Interface edits in a nanobody against ApaG

The target is the bacterial protein ApaG. The site lies mainly on its β-strands, with neighboring loop and helical residues.

Target sequence: MKALFSHALTTGPVTVRVSVSYLPEQSEPQRGRWFWAYHVRIENEGDQPVQLLTRRWIITDARGARHSVEGEGVVGEQPVIQPGASYDYVSGCPLATTSGAMQGSYRMVGADGVTFDVAIPHFALIAPAVET

Starting nanobody: QVQLVESVGGLVQPGDSLRLSCAASGPTSRIFLMAWFRQVPGKEREFVSHIITSDSTFYADSVEGRFTISRDSAKRTVYLQMNTLAPEDTAAYYCAATEGIEGPVRNPSTYDSWGQGTLVTVSS

Co-folded model of the target and the binder:
Amino acid sequence: MKALFSHALTTGPVTVRVSVSYLPEQSEPQRGRWFWAYHVRIENEGDQPVQLLTRRWIITDARGARHSVEGEGVVGEQPVIQPGASYDYVSGCPLATTSGAMQGSYRMVGADGVTFDVAIPHFALIAPAVET
Amino acid sequence: QVQLVESVGGLVQPGDSLRLSCAASGPTSRIFLMAWFRQVPGKEREFVSHIITSDSTFYADSVEGRFTISRDSAKRTVYLQMNTLAPEDTAAYYCAATEGIEGPVRNPSTYDSWGQGTLVTVSS
């Protein structure tokens, strides 16, 4: 399982793992559009449930332009992750360049009602070289 | 409309292997995520595995190390290699796919298209 996720970061009892894939069939290089899917796994190794409340992403392209995406939940959910359990989702990121990066955080709440931020590992978005 | 057709399952003994396939037809060029689910009668469908690319696969804990998902993109076919089968693996197995590029992986509602299911029986 861990070998399938090349990026991981642990904050307290919570580990965030990311696997990223370039999607050539959803990309349109002639129109300046490159697309990646990323699979996130959020693991709770603590002894209490945690709930994901909000997400924050910082997206950087190859020209150094940055923008952020913030919102409630992920993929329309605010999952409660039980002790010893995990939650998995997939989402996508378009760029106007052949490379870039993503990073960010989730705001979580524990059983005691105290919120805390969980870091998302930085990962690159790299389109493979075009064969000639 | 995307159509998914699973291979015939089977009756096997504990410890045996079985390979399922799922052929996709129709407008398949936008399918990104394909998955296997299984269902024991009277229970909810249970996530088994999904694949985005040959290097981006994920498994339920109960099957990790025993099952392998793979895809032949030239044929639009996904496979589930099931090794070291046990009686608890007995279920109807469903192939699923989505053209959407986001959603909770283990939630059946993420998937737009479903096969009719195929029965795998592991004798007890």

All structures and binding effects here are computed predictions, not experimental measurements. Numbering is sequential along each chain rather than by an antibody scheme, and residues belong to the binder unless assigned to the target.

(1) Y59→Q, placed in the starting design, leaves predicted binding about where it was. The CDR2 tyrosine only grazes target M1 and L4, and glutamine still grazes L4, so the ring seems to contribute little. The starting design remains the current lead.

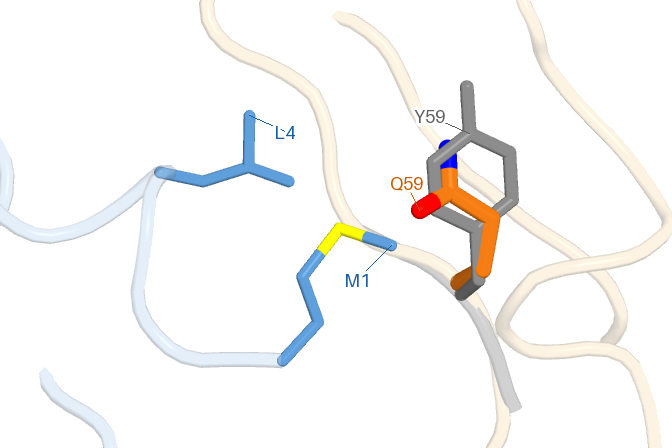
Y59→Q beside target M1 and L4, with the old side chain gray, the new one orange and target residues blue. The close-ups each come from a single predicted structure, whose polar contacts are dashed; the description keeps to bonds found in a majority of the models.

(2) Against the current lead, I101→V is predicted to leave binding essentially unchanged. The smaller CDR3 side chain still rests on target F35, and its backbone gains a hydrogen bond to that of target G92, without evident benefit. The edit is not kept.

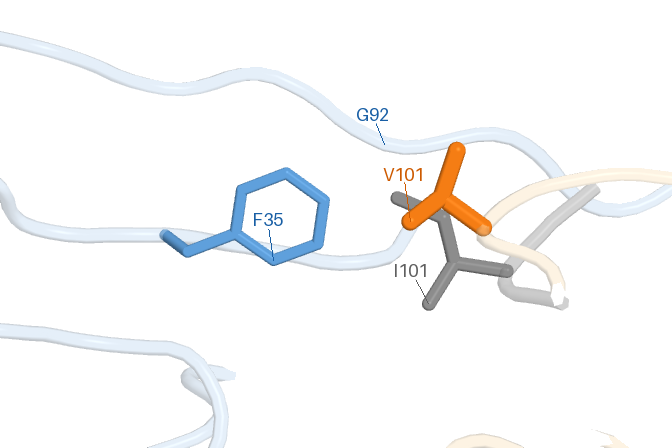
I101→V with target F35 and G92.

(3) The F58→I variant is expected to bind less strongly than the current lead. In CDR2, phenylalanine lies against target F5 and H39, whereas isoleucine retains only H39. The broad ring probably spans this surface better, and it stays.

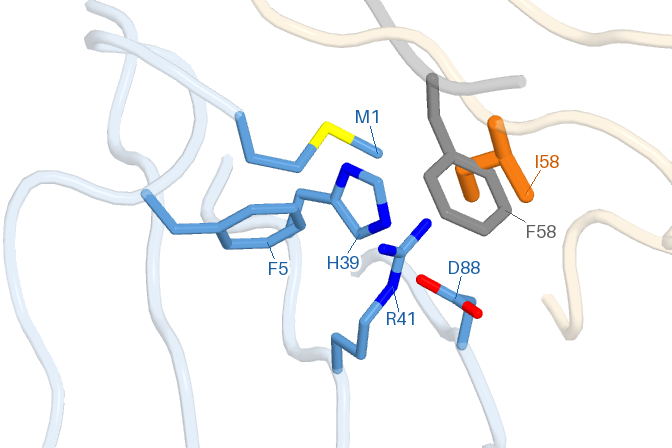
F58→I among target M1, F5, H39, R41 and D88.

(4) Predicted affinity for T57→A + I101→T goes up, and this design becomes the current lead. Position 57 in CDR2 skims target L4 before and after. T101 keeps contact with target F35 and adds the backbone bond to target G92. Valine makes that bond without a gain, so the contacts do not explain the improvement, and neither edit can be credited alone.

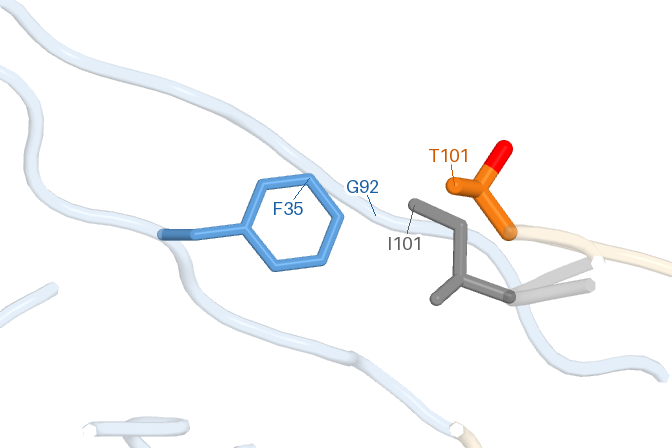
I101→T with target F35 and G92.

(5) T53→I, placed in the current lead, shifts predicted binding sharply for the worse. The CDR2 threonine lightly touches target S21, Y22 and L23. Isoleucine settles against L23, while I52 loses target L23 and A37, and the hydrogen bond to target S21 passes from S56 to S54. The larger, nonpolar side chain may displace its neighbors, and T53 is retained.

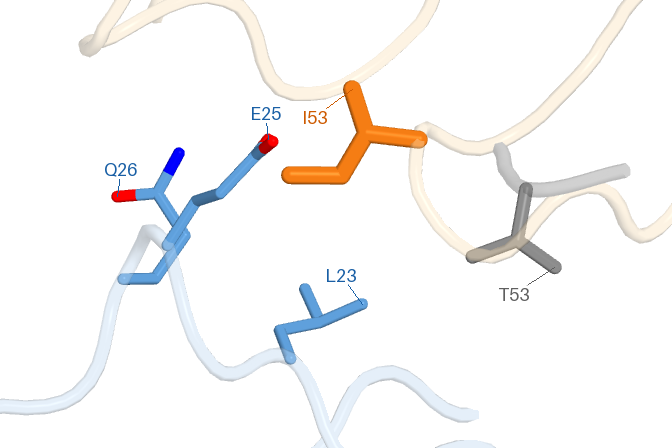
T53→I near target L23, E25 and Q26, with the old binder overlaid on the new pose.

(6) Against the current lead, G103→V is predicted to give a much better binder, and it is carried forward. Both residues form a backbone hydrogen bond with target V90. N107 gains a hydrogen bond to target E77, while E102 loses target S91 and V105 loses target V90. Replacing flexible glycine with β-branched valine may steady CDR3 in an extended shape along the target strand.

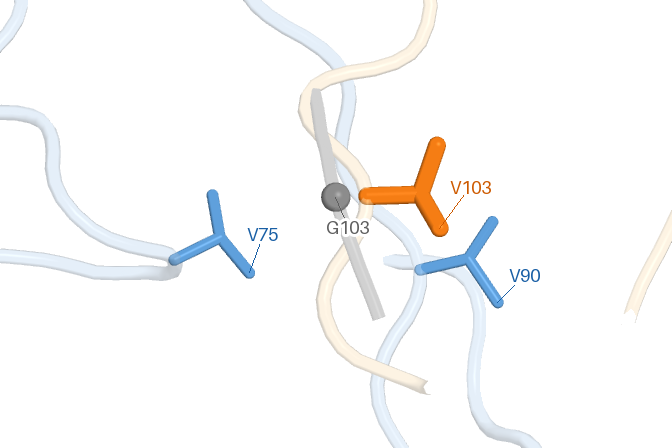
G103→V with target V75 and V90.

(7) The E102→F + R106→D variant is expected to bind far less strongly than the current lead. F102 extends its contact from target V75 to V74, Y89 and S91, but D106 forfeits arginine's salt bridge to target D88. Repulsion between the aspartates is plausible, although the bulky ring could also be responsible. Both CDR3 edits are dropped.

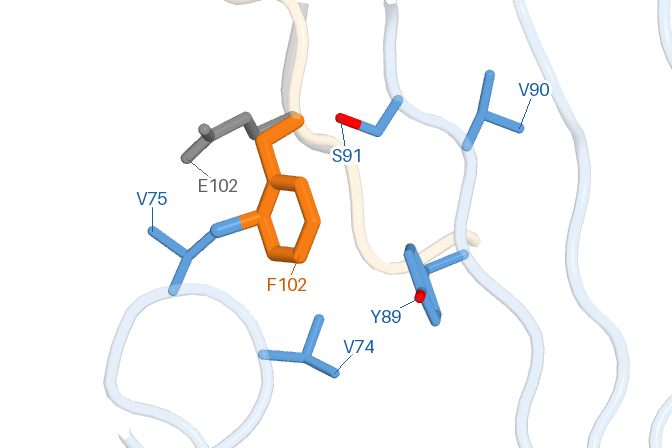
E102→F among target V74, V75, Y89, V90 and S91.

(8) Predicted affinity for P104→S goes up, making it the current lead. The CDR3 proline sits against target V75 and E77. Serine keeps the V75 contact and hydrogen-bonds to target E77 and Y87, which suggests that this polar patch rewards donors that proline lacks. Elsewhere, F32 and E102 gain contact with target S91, while I52 loses target L23 and A37.

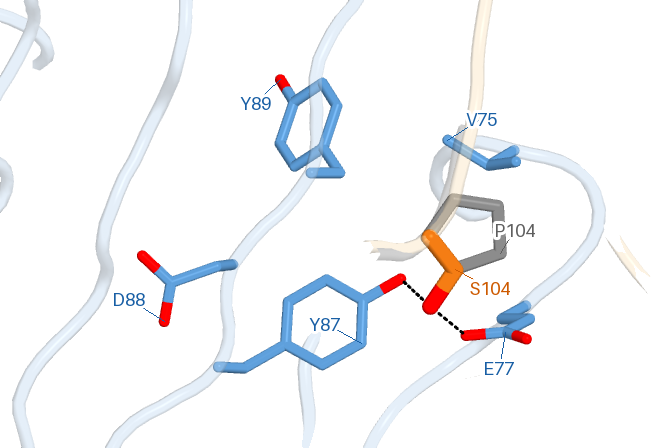
P104→S with target V75, E77, Y87, D88 and Y89.

(9) R106→V + N107→D, placed in the current lead, shifts predicted binding unfavorably and is discarded. The salt bridge to target D88 disappears. D107 puts a negative charge beside target E77, which loses its hydrogen bonds to positions 104 and 107. Repulsion is a likely contributor, though the edits are not separated.

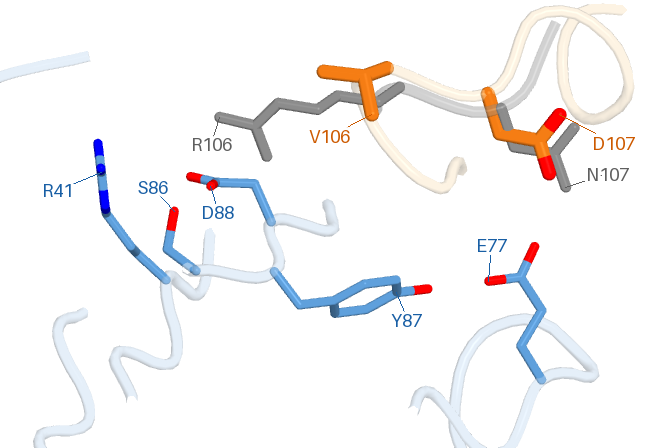
R106→V + N107→D near target R41, E77, S86, Y87 and D88.

(10) Against the current lead, S29→L is predicted to make little difference and is not kept. The CDR1 serine brushes target E25 and Q26, and leucine finds no lasting partner, consistent with a peripheral position. Changes elsewhere, including a salt bridge from R30 to target E28, bring no net gain.

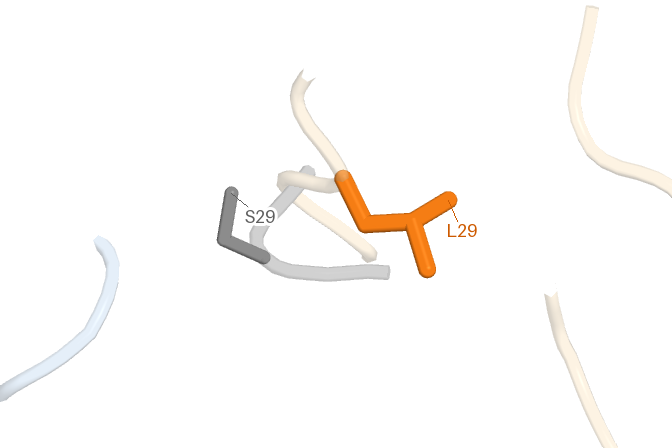
S29→L, with no target residue close enough to draw.

(11) The S29→H + R106→N variant is expected to bind about as strongly as the current lead, which stands. H29 only grazes target Q26. N106 gives up the salt bridge to target D88 but also removes a positive charge near target R41, and these effects may offset each other.

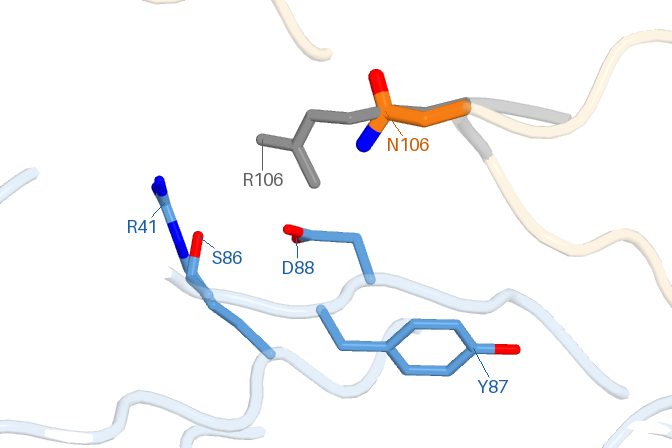
R106→N near target R41, S86, Y87 and D88.

(12) Predicted affinity for I31→L + F32→M stays about the same, and neither CDR1 edit is kept. Position 31 bonds to target Q26 through its backbone, which leucine preserves. Methionine holds target A37 and V90 but loses the ring's contacts with target L23, F35 and S91, suggesting that these are dispensable.

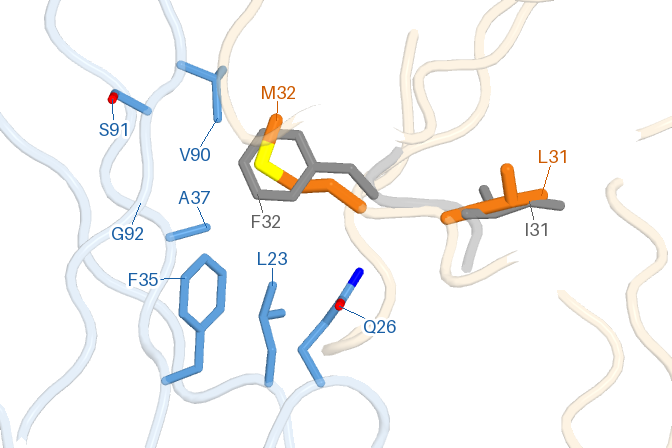
I31→L + F32→M with target L23, Q26, F35, A37, V90 and S91.

(13) A57→V, placed in the current lead, leaves predicted binding roughly where it was. Either side chain only just reaches target L4, so the added bulk appears to find no useful surface. Alanine stays.

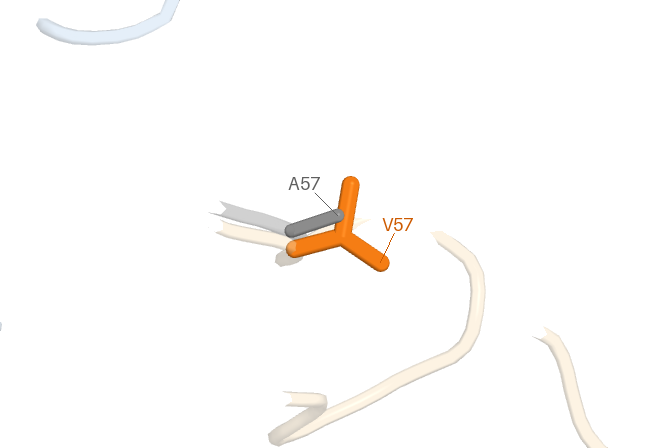
A57→V, with no target residue near enough to be shown.

(14) Against the current lead, S29→N + R106→W is predicted to give a poorer binder and is set aside. N29 remains marginal, near target Q26. Tryptophan lies against target D88 in place of the salt bridge. A large ring may suit that charged surface poorly, although its effect is not isolated.

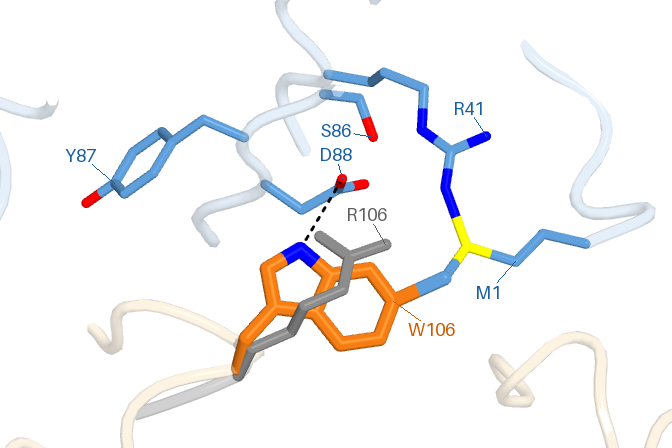
R106→W with target M1, R41, S86, Y87 and D88.

(15) The F32→G + F58→Y variant is expected to bind about as well as the current lead and is not adopted. Glycine gives up packing against target L23, F35, A37, V90 and S91. Tyrosine keeps target H39 but loses M1, R41 and D88, and T101 moves from target F35 and G92 to A37. The contacts do not explain why such losses are tolerated.

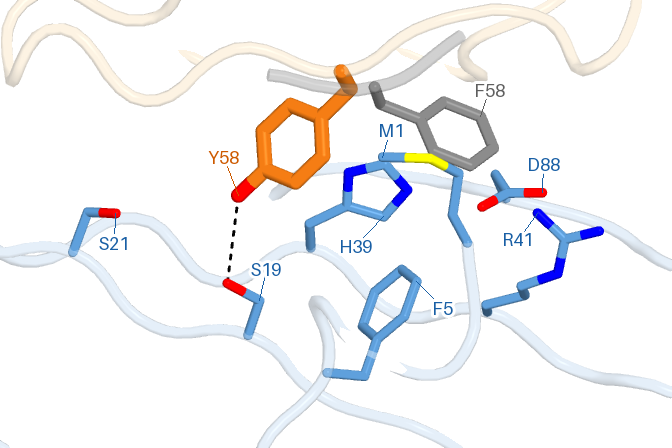
F58→Y among target M1, F5, S19, S21, H39, R41 and D88.

(16) Predicted affinity for R106→S stays about the same, and arginine is retained. Serine makes no persistent contact, removing both the attraction to target D88 and the like-charge approach to target R41. This single edit indicates that the salt bridge is not essential.

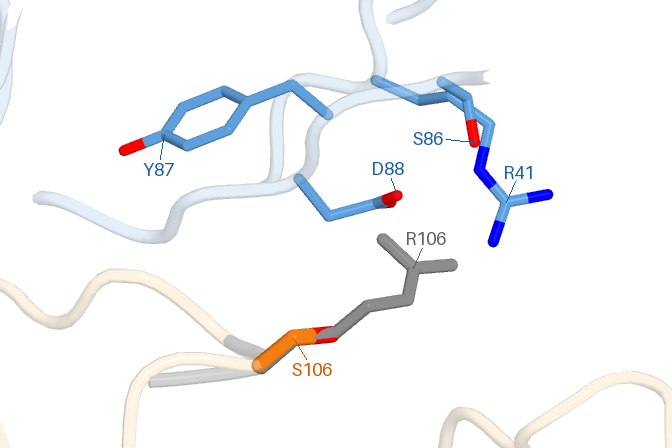
R106→S near target R41, S86, Y87 and D88.

(17) I52→L + T98→V shifts predicted binding favorably, and this design becomes the current lead. Position 52 trades target V90 for A37. T53 now rests against target E25 and hydrogen-bonds to target Q26, while S54 replaces S56 as the partner of target S21. Position 98 in CDR3 has no stable target contact either way. CDR2 may be better seated, but either edit could be responsible.

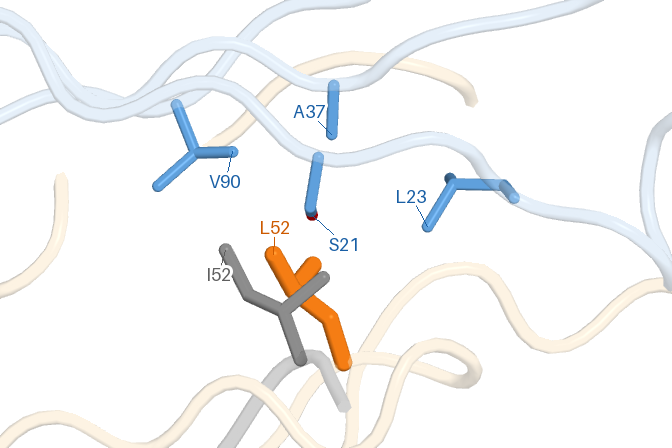
I52→L with target S21, L23, A37 and V90.

(18) Against the current lead, E102→D is predicted to leave binding much the same and is not kept. The shorter acid preserves the contact with target V75 and the hydrogen bond to target S91, so either length seems adequate.

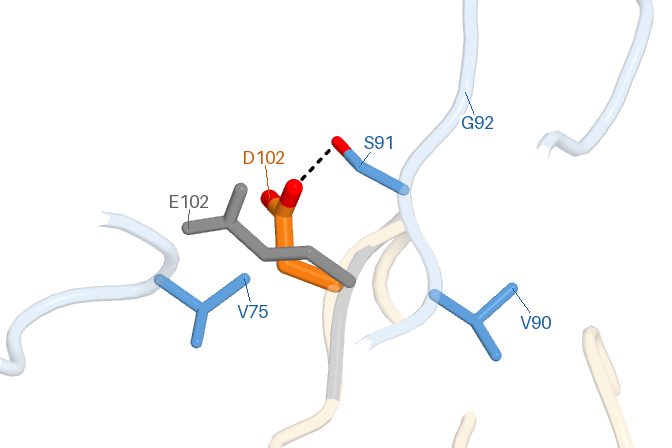
E102→D with target V75, V90, S91 and G92.

The best overall is design 17, which carries I52→L + T57→A + T98→V + I101→T + G103→V + P104→S. It is predicted to bind far better than the starting nanobody, and its interface is modelled with confidence.

Final sequence: QVQLVESVGGLVQPGDSLRLSCAASGPTSRIFLMAWFRQVPGKEREFVSHILTSDSAFYADSVEGRFTISRDSAKRTVYLQMNTLAPEDTAAYYCAAVEGTEVSVRNPSTYDSWGQGTLVTVSS

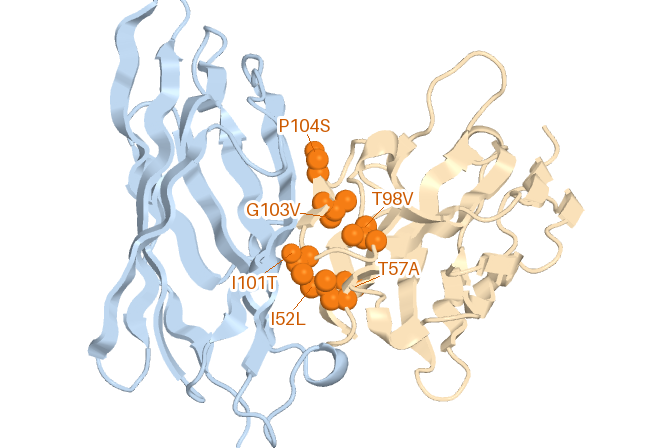
The final complex, with the target pale blue, the binder pale orange and side chains that differ from the start as orange spheres.

The predictions favor a CDR3 whose backbone at 101, 103 and 105 pairs with target G92, V90 and D88. Valine at 103 and serine at 104 have the clearest support, with S104 and N107 offering neutral hydrogen-bond partners to target E77. Either acid serves at 102. In CDR2, the predictions favor an aromatic ring at 58 against target H39, and threonine at 53. L52 with V98, and A57 with T101, are supported only as pairs. Positions 29, 31, 32 and 59 appear more permissive, and 106 accepts arginine or a small, neutral polar residue.

The predictions disfavor isoleucine at 53 or 58. With less certainty, because the edits come in pairs, they also argue against phenylalanine at 102, hydrophobic residues at 106, and acids at 106 or 107 facing target D88 and E77.